Researcher: The target is a DNA-binding transcriptional regulator of the MarR family, from Gammaproteobacteria, possibly shown as a single domain. The binder is an 87-residue minibinder.
Target sequence: MNNIEPIYDILERITTLYRNEVRLIGIEHGLHPVHLEVIYFLSRCNKYSDTPAAVTEFLGITKGTTSQSISLLETKGYIYKKKDPIDRRVSHLVLTPQGQAIAKKAIPPQSFKQGLESLGDESAQLKTQLEALLKNIQYSNESASFGLCKTCKFHTPMSDEHFYCALTKETLVKDFGELICREHTESK
Starting binder sequence: MSRRNRRAVRAAMRYIEADVPGKYRYLARLARDSDDDPDFLYDLHRLVKRRLRFYISNIDDDNKDEYMRDIDDMADYFIERLKRAAR

Folding the sequences together gives this model.
């Protein structure tokens, strides 16, 4: 395990650099980094994953921090709550146009984008290996295994423009496959 | 809830644990951590119902329509059993 400490140190350094950049952008909008992380997650997740509980689990924050963050974002006009059309006890978090705009502008930070773009074709290999590490950490912790819809066990191709989710029994547009799903399930 | 429906939930739990053990353990952890907060309880209930509906739709059982009508109560029983197992 000669690479454990070096990899940990590199990830810590990378995380510190881009979190600091996100923090500076947040100051300009009266937002803390966690608020921008909530906005970004909501911009990337699917409709099965846009609840307060999913936010708490994905970000690894407390229920209290989630509740406080949602209230602030609602008051500032970045999100609103919408009741589930079938189960009205469930609340969905929806980005307003302001929320969508700040998600596009702020995250990922420009230096992070430029660093990955400079890797060129090698960024795909980095993604694969980071996904493997994340999966092993999540397995060890019995954590949520959020993942891209298109890689899910229940993702069933139908046509060039649609696929079927066998878990929810819904036909979905192709672009939905690029969204993060809380119900993501790995094939064995 | 009927004895038949309780048996169906227990069968579903065995199937889900065998087929997708990681997701089963995740649901169990959410049940332990729910602490009756409505935003988290109803979200968990929705997740459990989705897994139950999937199971019910794929079994050969004459009582499927009854299970679907009772899905809310069956999800509650599922969550209750997860909490009991976690202690």
């Amino acid at each position: 395990m000669n690479n454990i400490e070096p990899i940990y140190d590199i990830l810590e350094r990378i995380t510190t650099l881009y979190r600091n950049e996100v923090r500076l952008i947040g100051i300009e909008h009266g937002l803390h980094p966690v608020h921008l992380e909530v906005i970004y997650f909501l911009s990337r997740c699917n409709k099965y994953s846009d609840t307060p509980a999913a936010v708490t689990e994905f970000l690894g924050i407390t229920k209290g921090t989630t509740s406080q963050s949602i209230s602030l974002l609602e008051t500032k006009g970045y999100i609103y709550k919408k009741k589930d059309p079938i189960d009205r006890r469930v609340s969905h978090l929806v980005l307003t146009p302001q929320g969508q705009a700040i998600a596009k502008k702020a995250i990922p930070p420009q230096s992070f984008k430029q660093g990955l773009e400079s890797l060129g074709d090698e960024s795909a290999q980095l993604k694969t290996q980071l996904e493997a590490l994340l999966k092993n950490i999540q397995y060890s912790n019995e954590s949520a295994s959020f993942g891209l819809c298109k890689t899910c066990k229940f993702h069933t191709p139908m046509s060039d423009e649609h696929f079927y989710c066998a878990l929810t029994k819904e036909t979905l547009v192709k672009d939905f496959g690029e969204l993060i799903c809380r119900e993501h399930t790995e094939s064995k | 809830m009927s004895r038949r429906n309780r048996r169906a939930v227990r069968a579903a739990m065995r199937y889900i644990e065998a087929d997708v053990p990681g997701k089963y353990r995740y649901l169990a952890r959410l049940a332990r951590d729910s602490d009756d907060d409505p935003d988290f309880l109803y979200d968990l209930h929705r997740l459990v119902k989705r897994r139950l509906r999937f199971y019910i739709s794929n079994i050969d059982d004459d009582n499927k329509d009854e299970y679907m009508r009772d899905i809310d109560d069956m999800a509650d029983y599922f969550i209750e059993r997860l909490k009991r197992a976690a202690r």
What does the binder sit against?

Modeller: A mostly polar, charged site with a few greasy spots. Target helices contribute P52, A53, T56, E57 and K63. Target loops add E142, A144, K153, F154, L167, R182, E183 and T185. The starting binder meets them mainly with its second and third helices. Everything here about structure or binding is a model's reasonable guess, computed rather than measured. Residues are numbered along each chain. The starting design is the first template, and a variant replaces it only if predicted to bind better.

Researcher: How would you describe the impact of Y26Q, in the binder's helix 2, on binding?

Modeller: Positive, most likely, so Q26 enters the template. In the starting design, Y26 lies against the target's E57 and A144 and hydrogen-bonds to its R182. Q26 keeps both neighbours but swaps the R182 bond for one to E57. A polar amide probably suits this charged corner better than a bulky aromatic ring.

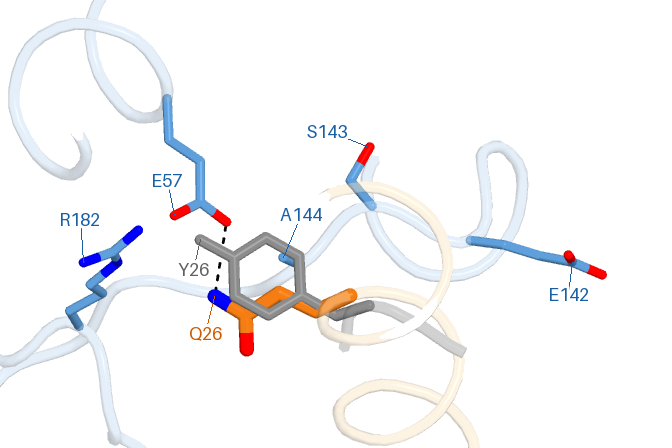
Y26Q, with the old side chain in gray, the new one in orange and the target's E57, E142, S143, A144 and R182 in blue. Each close-up shows one of several predicted models, with close polar atoms joined by dashes; some don't hold up in repeat predictions, and the text doesn't count them.

Researcher: What happens to affinity for the target when F40W is introduced into helix 3 of the binder?

Modeller: Affinity is predicted to hold steady, so F40 stays in the template. F40 rests against the target's P52, A53, T56 and K63. W40 still covers P52, A53 and K63, and exchanges T56 for T66. Elsewhere, binder D35 loses its salt bridge with the target's K63. The likely reason for the tie is that one large aromatic replaces another.

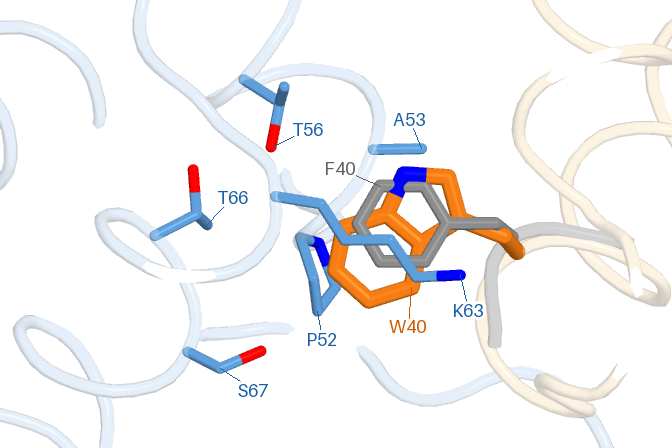
F40W beside the target's P52, A53, T56, K63, T66 and S67.

Researcher: Does the L47V variant, changed in helix 3, retain, exceed or fall short of the template's binding?

Modeller: It is expected to exceed it, and V47 is carried forward. L47 sits against the target's R182 and E183, while the shorter V47 makes only slight contact with them. Nearby, binder K23 gives up hydrogen bonds to the backbone of the target's R182 and H184 and gains a salt bridge with E183. These contacts don't clearly explain the gain; they show only that a smaller side chain is accepted here.

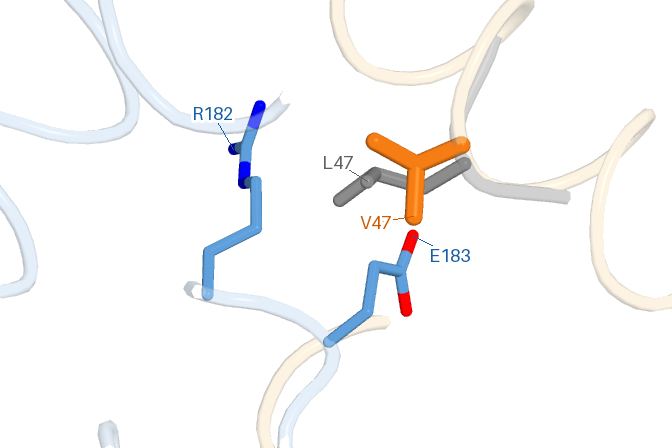
L47V beside the target's R182 and E183.

Researcher: Would you expect D19N in helix 1, together with R29L in helix 2, to destabilise the binder–target complex?

Modeller: Yes, the complex is likely destabilised, and the template is unchanged. D19 forms a salt bridge with the target's K153. R29 forms one with the target's E57 and also hydrogen-bonds to the backbone of E142. N19 and L29 hold no lasting contact with the target. Both replacements are uncharged and cannot form salt bridges, which probably accounts for the loss, though the pair doesn't show which matters more.

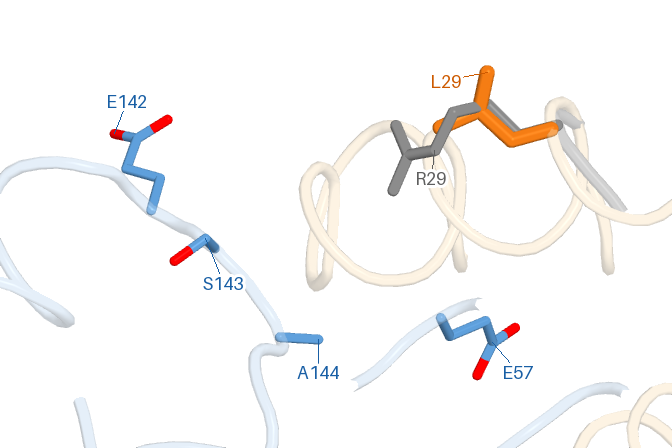
R29L beside the target's E57, E142, S143 and A144.

Researcher: What is the expected binding outcome of F40V plus F54K, both in helix 3, relative to the template?

Modeller: Likely much impaired, so neither is kept. The model cannot place this variant on the target with any certainty, so there are no new contacts to read. In the template, F40 touches the target's A53, T56 and K63, and F54 covers F154, A166 and L167. A charged lysine is probably a poor match for that second, greasy patch, but the smaller V40 may share the blame.

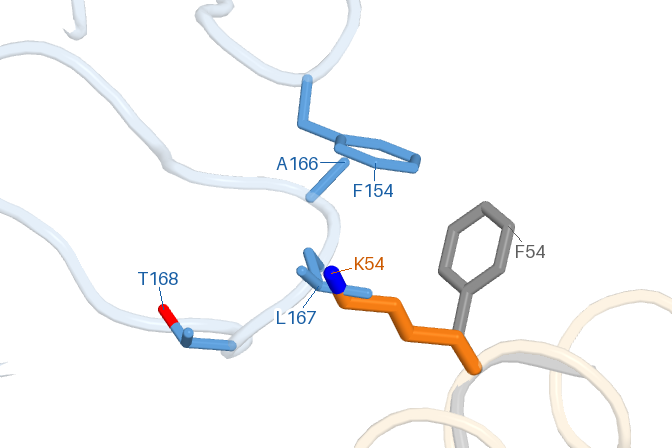
F54K, laid onto the earlier design's pose, beside the target's F154, A166, L167 and T168.

Researcher: How would you describe the impact on binding of D33W, at helix 2, combined with Y42Q in helix 3?

Modeller: Negative, most likely, and the template stands. W33 reaches the target's T56 and E57 and keeps the backbone hydrogen bond to K63, but no longer lies against K63 as D33 does. Q42 still rests on the target's R89, as Y42 does. The contacts alone don't account for the loss. Removing an acid from beside K63 is one plausible cost, but the two replacements aren't separated here.

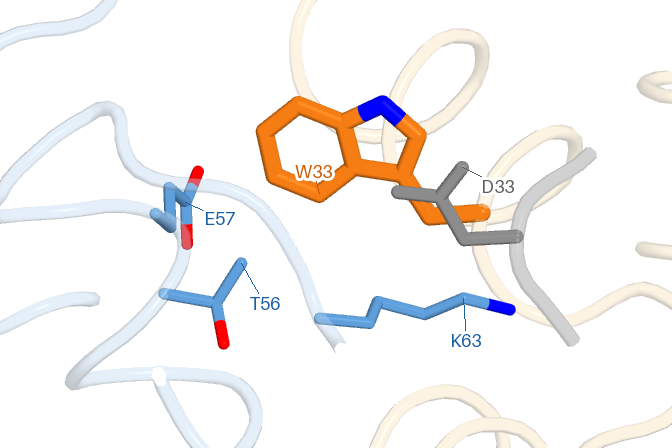
D33W beside the target's T56, E57 and K63.

Researcher: What happens to affinity for the target when K23Q and Q26Y are introduced together in helix 2?

Modeller: Affinity is predicted to fall, so K23 and Q26 remain. K23 has a salt bridge with the target's E183, whereas Q23 only grazes the residues from R182 to T185. Y26 touches the target's E57, A144 and R182, one more than Q26 does. That extra contact brings no predicted benefit, in line with the earlier preference for Q26. Loss of the lysine's charge beside E183 may also contribute.

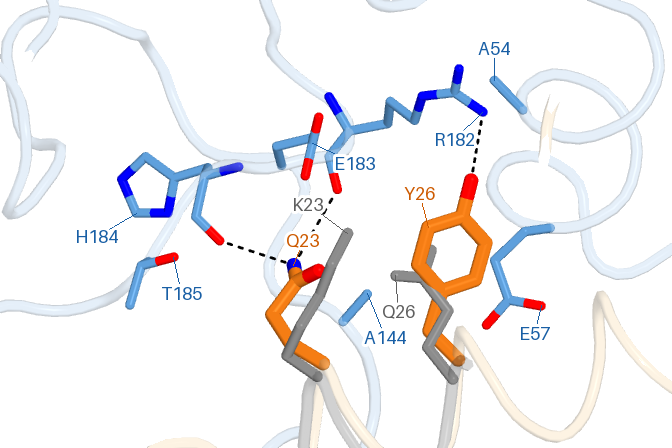
K23Q and Q26Y beside the target's A54, E57, A144, R182, E183, H184 and T185.

Researcher: Does the D43E variant, in helix 3, retain, exceed or fall short of the template's binding?

Modeller: It is predicted to retain it, so D43 stays. Both acids hydrogen-bond to the target's T51, touch A53 and form a salt bridge with R182. Elsewhere, two binder salt bridges disappear, K23 with the target's E183 and R29 with its E57, without a predicted penalty overall. Keeping the negative charge opposite R182 is probably what matters most at this position.

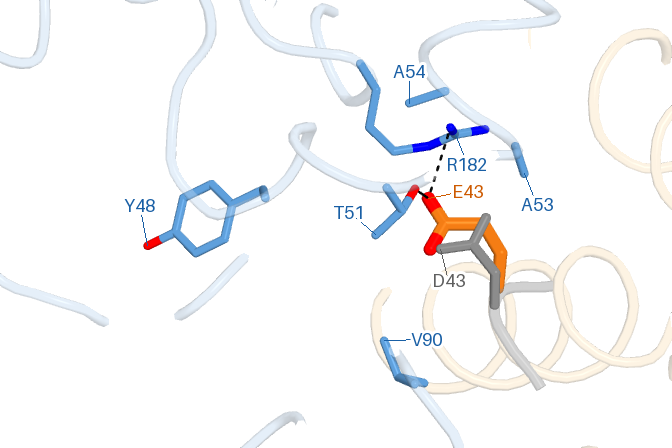
D43E beside the target's Y48, T51, A53, A54, V90 and R182.

Researcher: Would you expect R46W and F54H, both in helix 3, to destabilise the complex?

Modeller: No, the complex is likely stabilised, and both replacements join the template. R46 touches the target's V90 but sits near the like-charged R182. W46 spreads over the target's Y48, T51, V90 and H92. H54 keeps contact with F154 and L167 but loses A166. Binder D39 also gains a salt bridge with the target's K81. A broad aromatic surface at 46 may help, but this variant cannot divide the credit between the two.

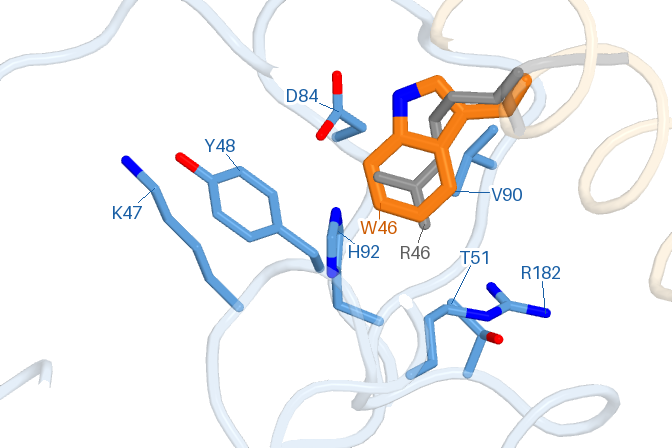
R46W beside the target's K47, Y48, T51, D84, V90, H92 and R182.

Researcher: What is the expected outcome of D35R, in the loop after helix 2, with R51K in helix 3?

Modeller: Likely far worse than the template, which is unchanged. Again the model finds no placement it trusts. In the template, D35 has no lasting target contact, while R51 touches the target's L167, pairs with E183 and hydrogen-bonds to T185 and to the backbone of E183. K51 would keep the positive charge, so charge loss there cannot be the reason. R35 puts a positive charge where the starting design's acid paired with the target's K63, a possible source of repulsion, but the two effects remain tangled.

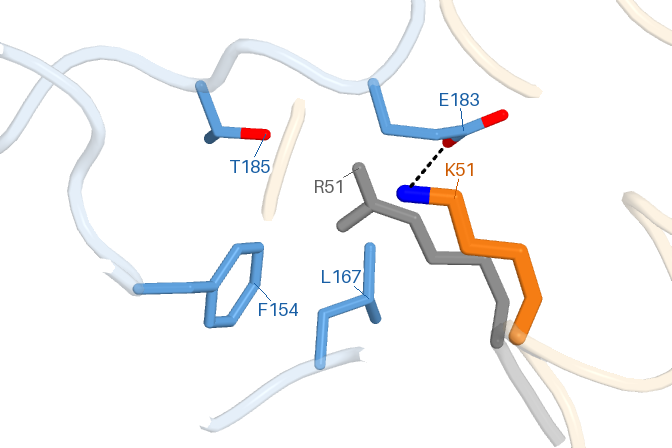
R51K beside the target's F154, L167, E183 and T185.

Researcher: How would you describe the impact of W46E on binding?

Modeller: Negative, most likely, so W46 stays. E46 keeps only the target's V90, losing Y48, T51 and H92, and it sits near the target's D87, another acid. Binder K49 also loses its salt bridge with D87. Like-charge repulsion and the lost aromatic surface both fit the result. With H54 present in both designs, this variant does isolate a preference for W over E at 46.

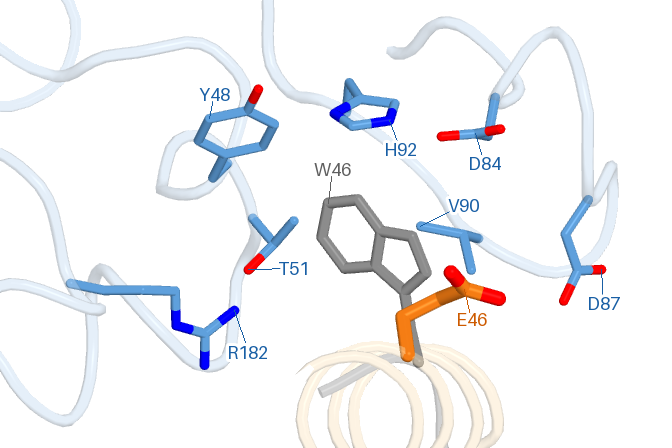
W46E beside the target's Y48, T51, D84, D87, V90, H92 and R182.

Researcher: What happens to affinity for the target when K49N is introduced into helix 3?

Modeller: Affinity is predicted to fall, and K49 remains. K49 forms a salt bridge with the target's D87, although the like-charged R89 is also close. N49 has no lasting target contact. Nearby, W46 moves off the target's V90 and H92 and onto T168, and H45 loses its hydrogen bond to R89. The disturbed tryptophan contacts may be the more telling change, though that is only an inference.

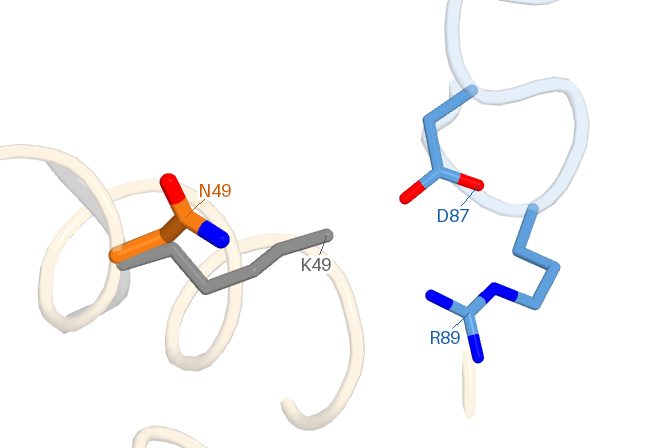
K49N beside the target's D87 and R89.

Researcher: Does the L30H variant, in helix 2, retain, exceed or fall short of the template's binding?

Modeller: It is predicted to retain it, so L30 stays. L30 makes only faint contact with the target's A53, E57 and R182, and H30 settles against A53. Elsewhere, R25 loses a hydrogen bond to the backbone of the target's E142, while D43 gains contact with T51. A position that contributes so little probably has little to lose from this replacement.

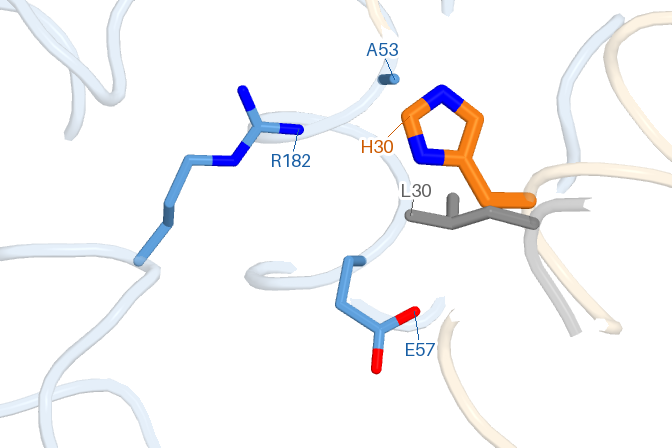
L30H beside the target's A53, E57 and R182.

Researcher: Would you expect R51I to destabilise the binder–target complex?

Modeller: Yes, the complex is likely destabilised, and R51 is retained. I51 still touches the target's L167, but the salt bridge with E183 and the hydrogen bonds to T185 and the backbone of E183 are gone. New backbone hydrogen bonds from binder A18 and D19 to the target's K188 don't make up for this. Isoleucine's lack of charge and polarity is the probable reason, and here the replacement stands alone.

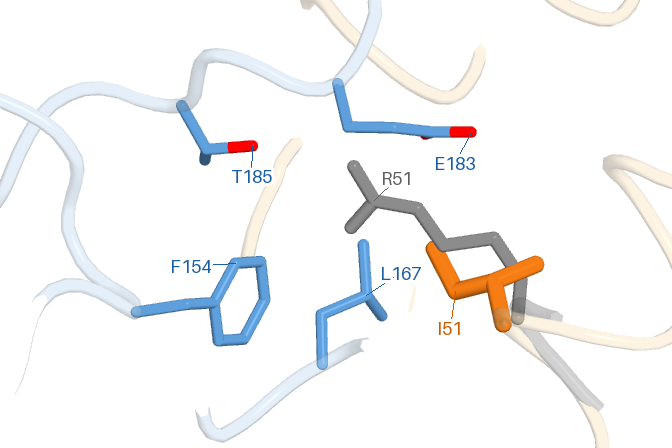
R51I beside the target's F154, L167, E183 and T185.

Researcher: What is the expected binding outcome of K49Q relative to the template?

Modeller: Likely comparable, so K49 stays. Q49, like N49, has no lasting target contact and gives up the salt bridge with D87, and H45 again loses its bond to R89. So losing that salt bridge cannot by itself explain why N49 does worse. The difference may be that W46 keeps its contacts with the target's V90 and H92 beside Q49, but not beside N49.

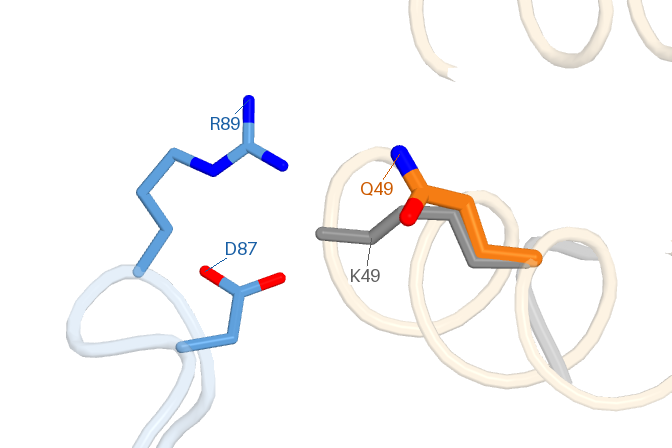
K49Q beside the target's D87 and R89.

Researcher: How would you describe the impact of R29I in helix 2 and R50I in helix 3 on binding?

Modeller: Negative, most likely, and both arginines stay. R29 pairs with the target's E57, and I29 has no lasting contact. R50 pairs with the target's E183 and touches L167 and T168, while I50 keeps only L167. W46 also loses the target's V90 and H92. Removing two positive charges that face acids is the likely reason, but their shares can't be separated.

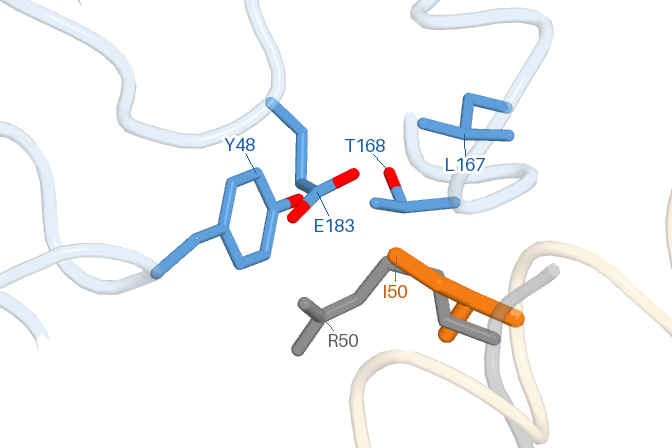
R50I beside the target's Y48, L167, T168 and E183.

Researcher: What happens to affinity for the target when Y42G is introduced into helix 3?

Modeller: Affinity is predicted to hold steady, so Y42 stays. Y42 rests on the target's R89, and G42 scarcely reaches R89 or V90. Binder H45 moves against R89 instead, which may compensate. Since even glycine is tolerated here, D33W becomes the likelier culprit in the earlier D33W and Y42Q pair, though this is not proof.

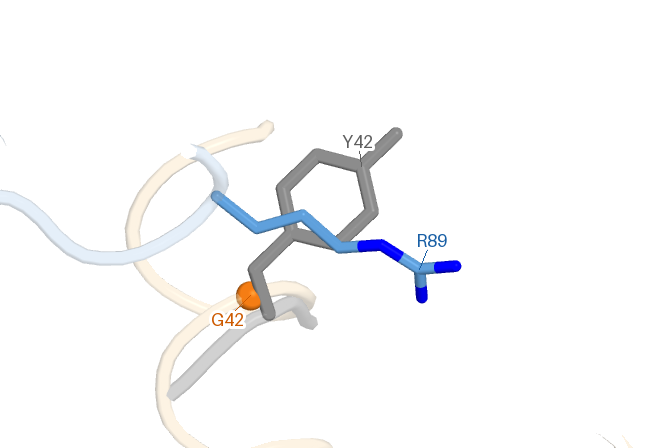
Y42G beside the target's R89.

Researcher: Does the variant with D19Y in helix 1 and L30K in helix 2 retain, exceed or fall short of the template's binding?

Modeller: It is predicted to fall far short, so the template stands. The model offers no reliable placement. In the template, D19 pairs with the target's K153, and L30 only brushes A53, E57 and R182. Y19 cannot replace the acid's charge, which may matter. L30H being tolerated doesn't clear L30K, because lysine brings a positive charge near R182.

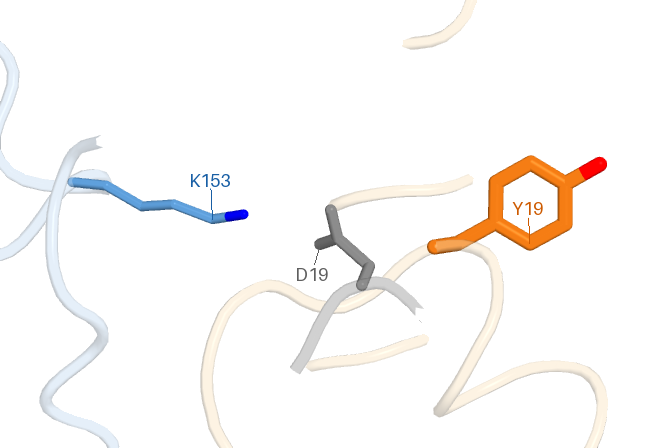
D19Y, laid onto the earlier design's pose, beside the target's K153.

Researcher: Which design comes out best overall, and how does it compare with the start?

Modeller: The best is the template carrying Y26Q, L47V, R46W and F54H. It is predicted to bind far better than the starting design, with a confidently modelled interface.
Final binder sequence: MSRRNRRAVRAAMRYIEADVPGKYRQLARLARDSDDDPDFLYDLHWVVKRRLRHYISNIDDDNKDEYMRDIDDMADYFIERLKRAAR

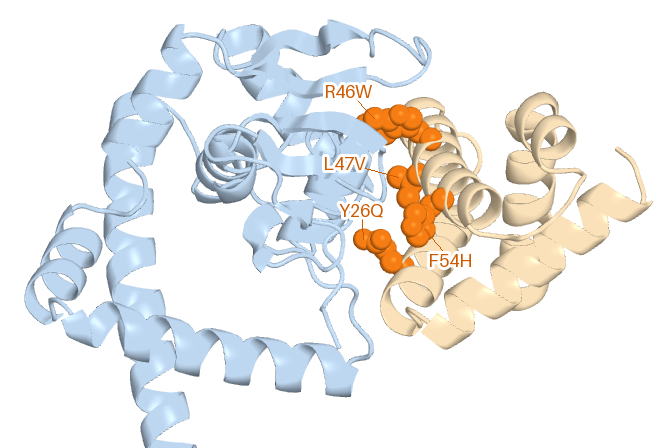
The whole final complex, with the target in pale blue, the binder in pale orange and the side chains that differ from the start as orange spheres.

Researcher: What does this target want from a binder?

Modeller: The predictions favor charge matched to charge around a few well-placed aromatics. On the binder, R51 has the clearest support: it faces the target's E183, and isoleucine alone weakens the prediction. R29 and R50, facing E57 and E183, look valuable too, as does D19 facing K153, but these were changed only in pairs. Position 43 wants an acid opposite R182, and either D or E serves.

Position 46 favors tryptophan over glutamate, against the target's Y48, T51, V90 and H92. Position 40 accepts F or W over P52 and A53. Position 26 favors glutamine over tyrosine, and position 47 favors valine over leucine. Histidine at 54 belongs to an improved pair, so its own share is unknown. Position 49 accepts K or Q, but N is predicted to be worse. Positions 42 and 30 look forgiving, at least to Y42G and L30H.

What to avoid is stripping charge from residues that face an opposite charge, or placing an acid near D87. Lysine at 54, against the greasy F154 and L167, is also doubtful, as are D33W and D35R near K63, though each of these was modelled only alongside another replacement.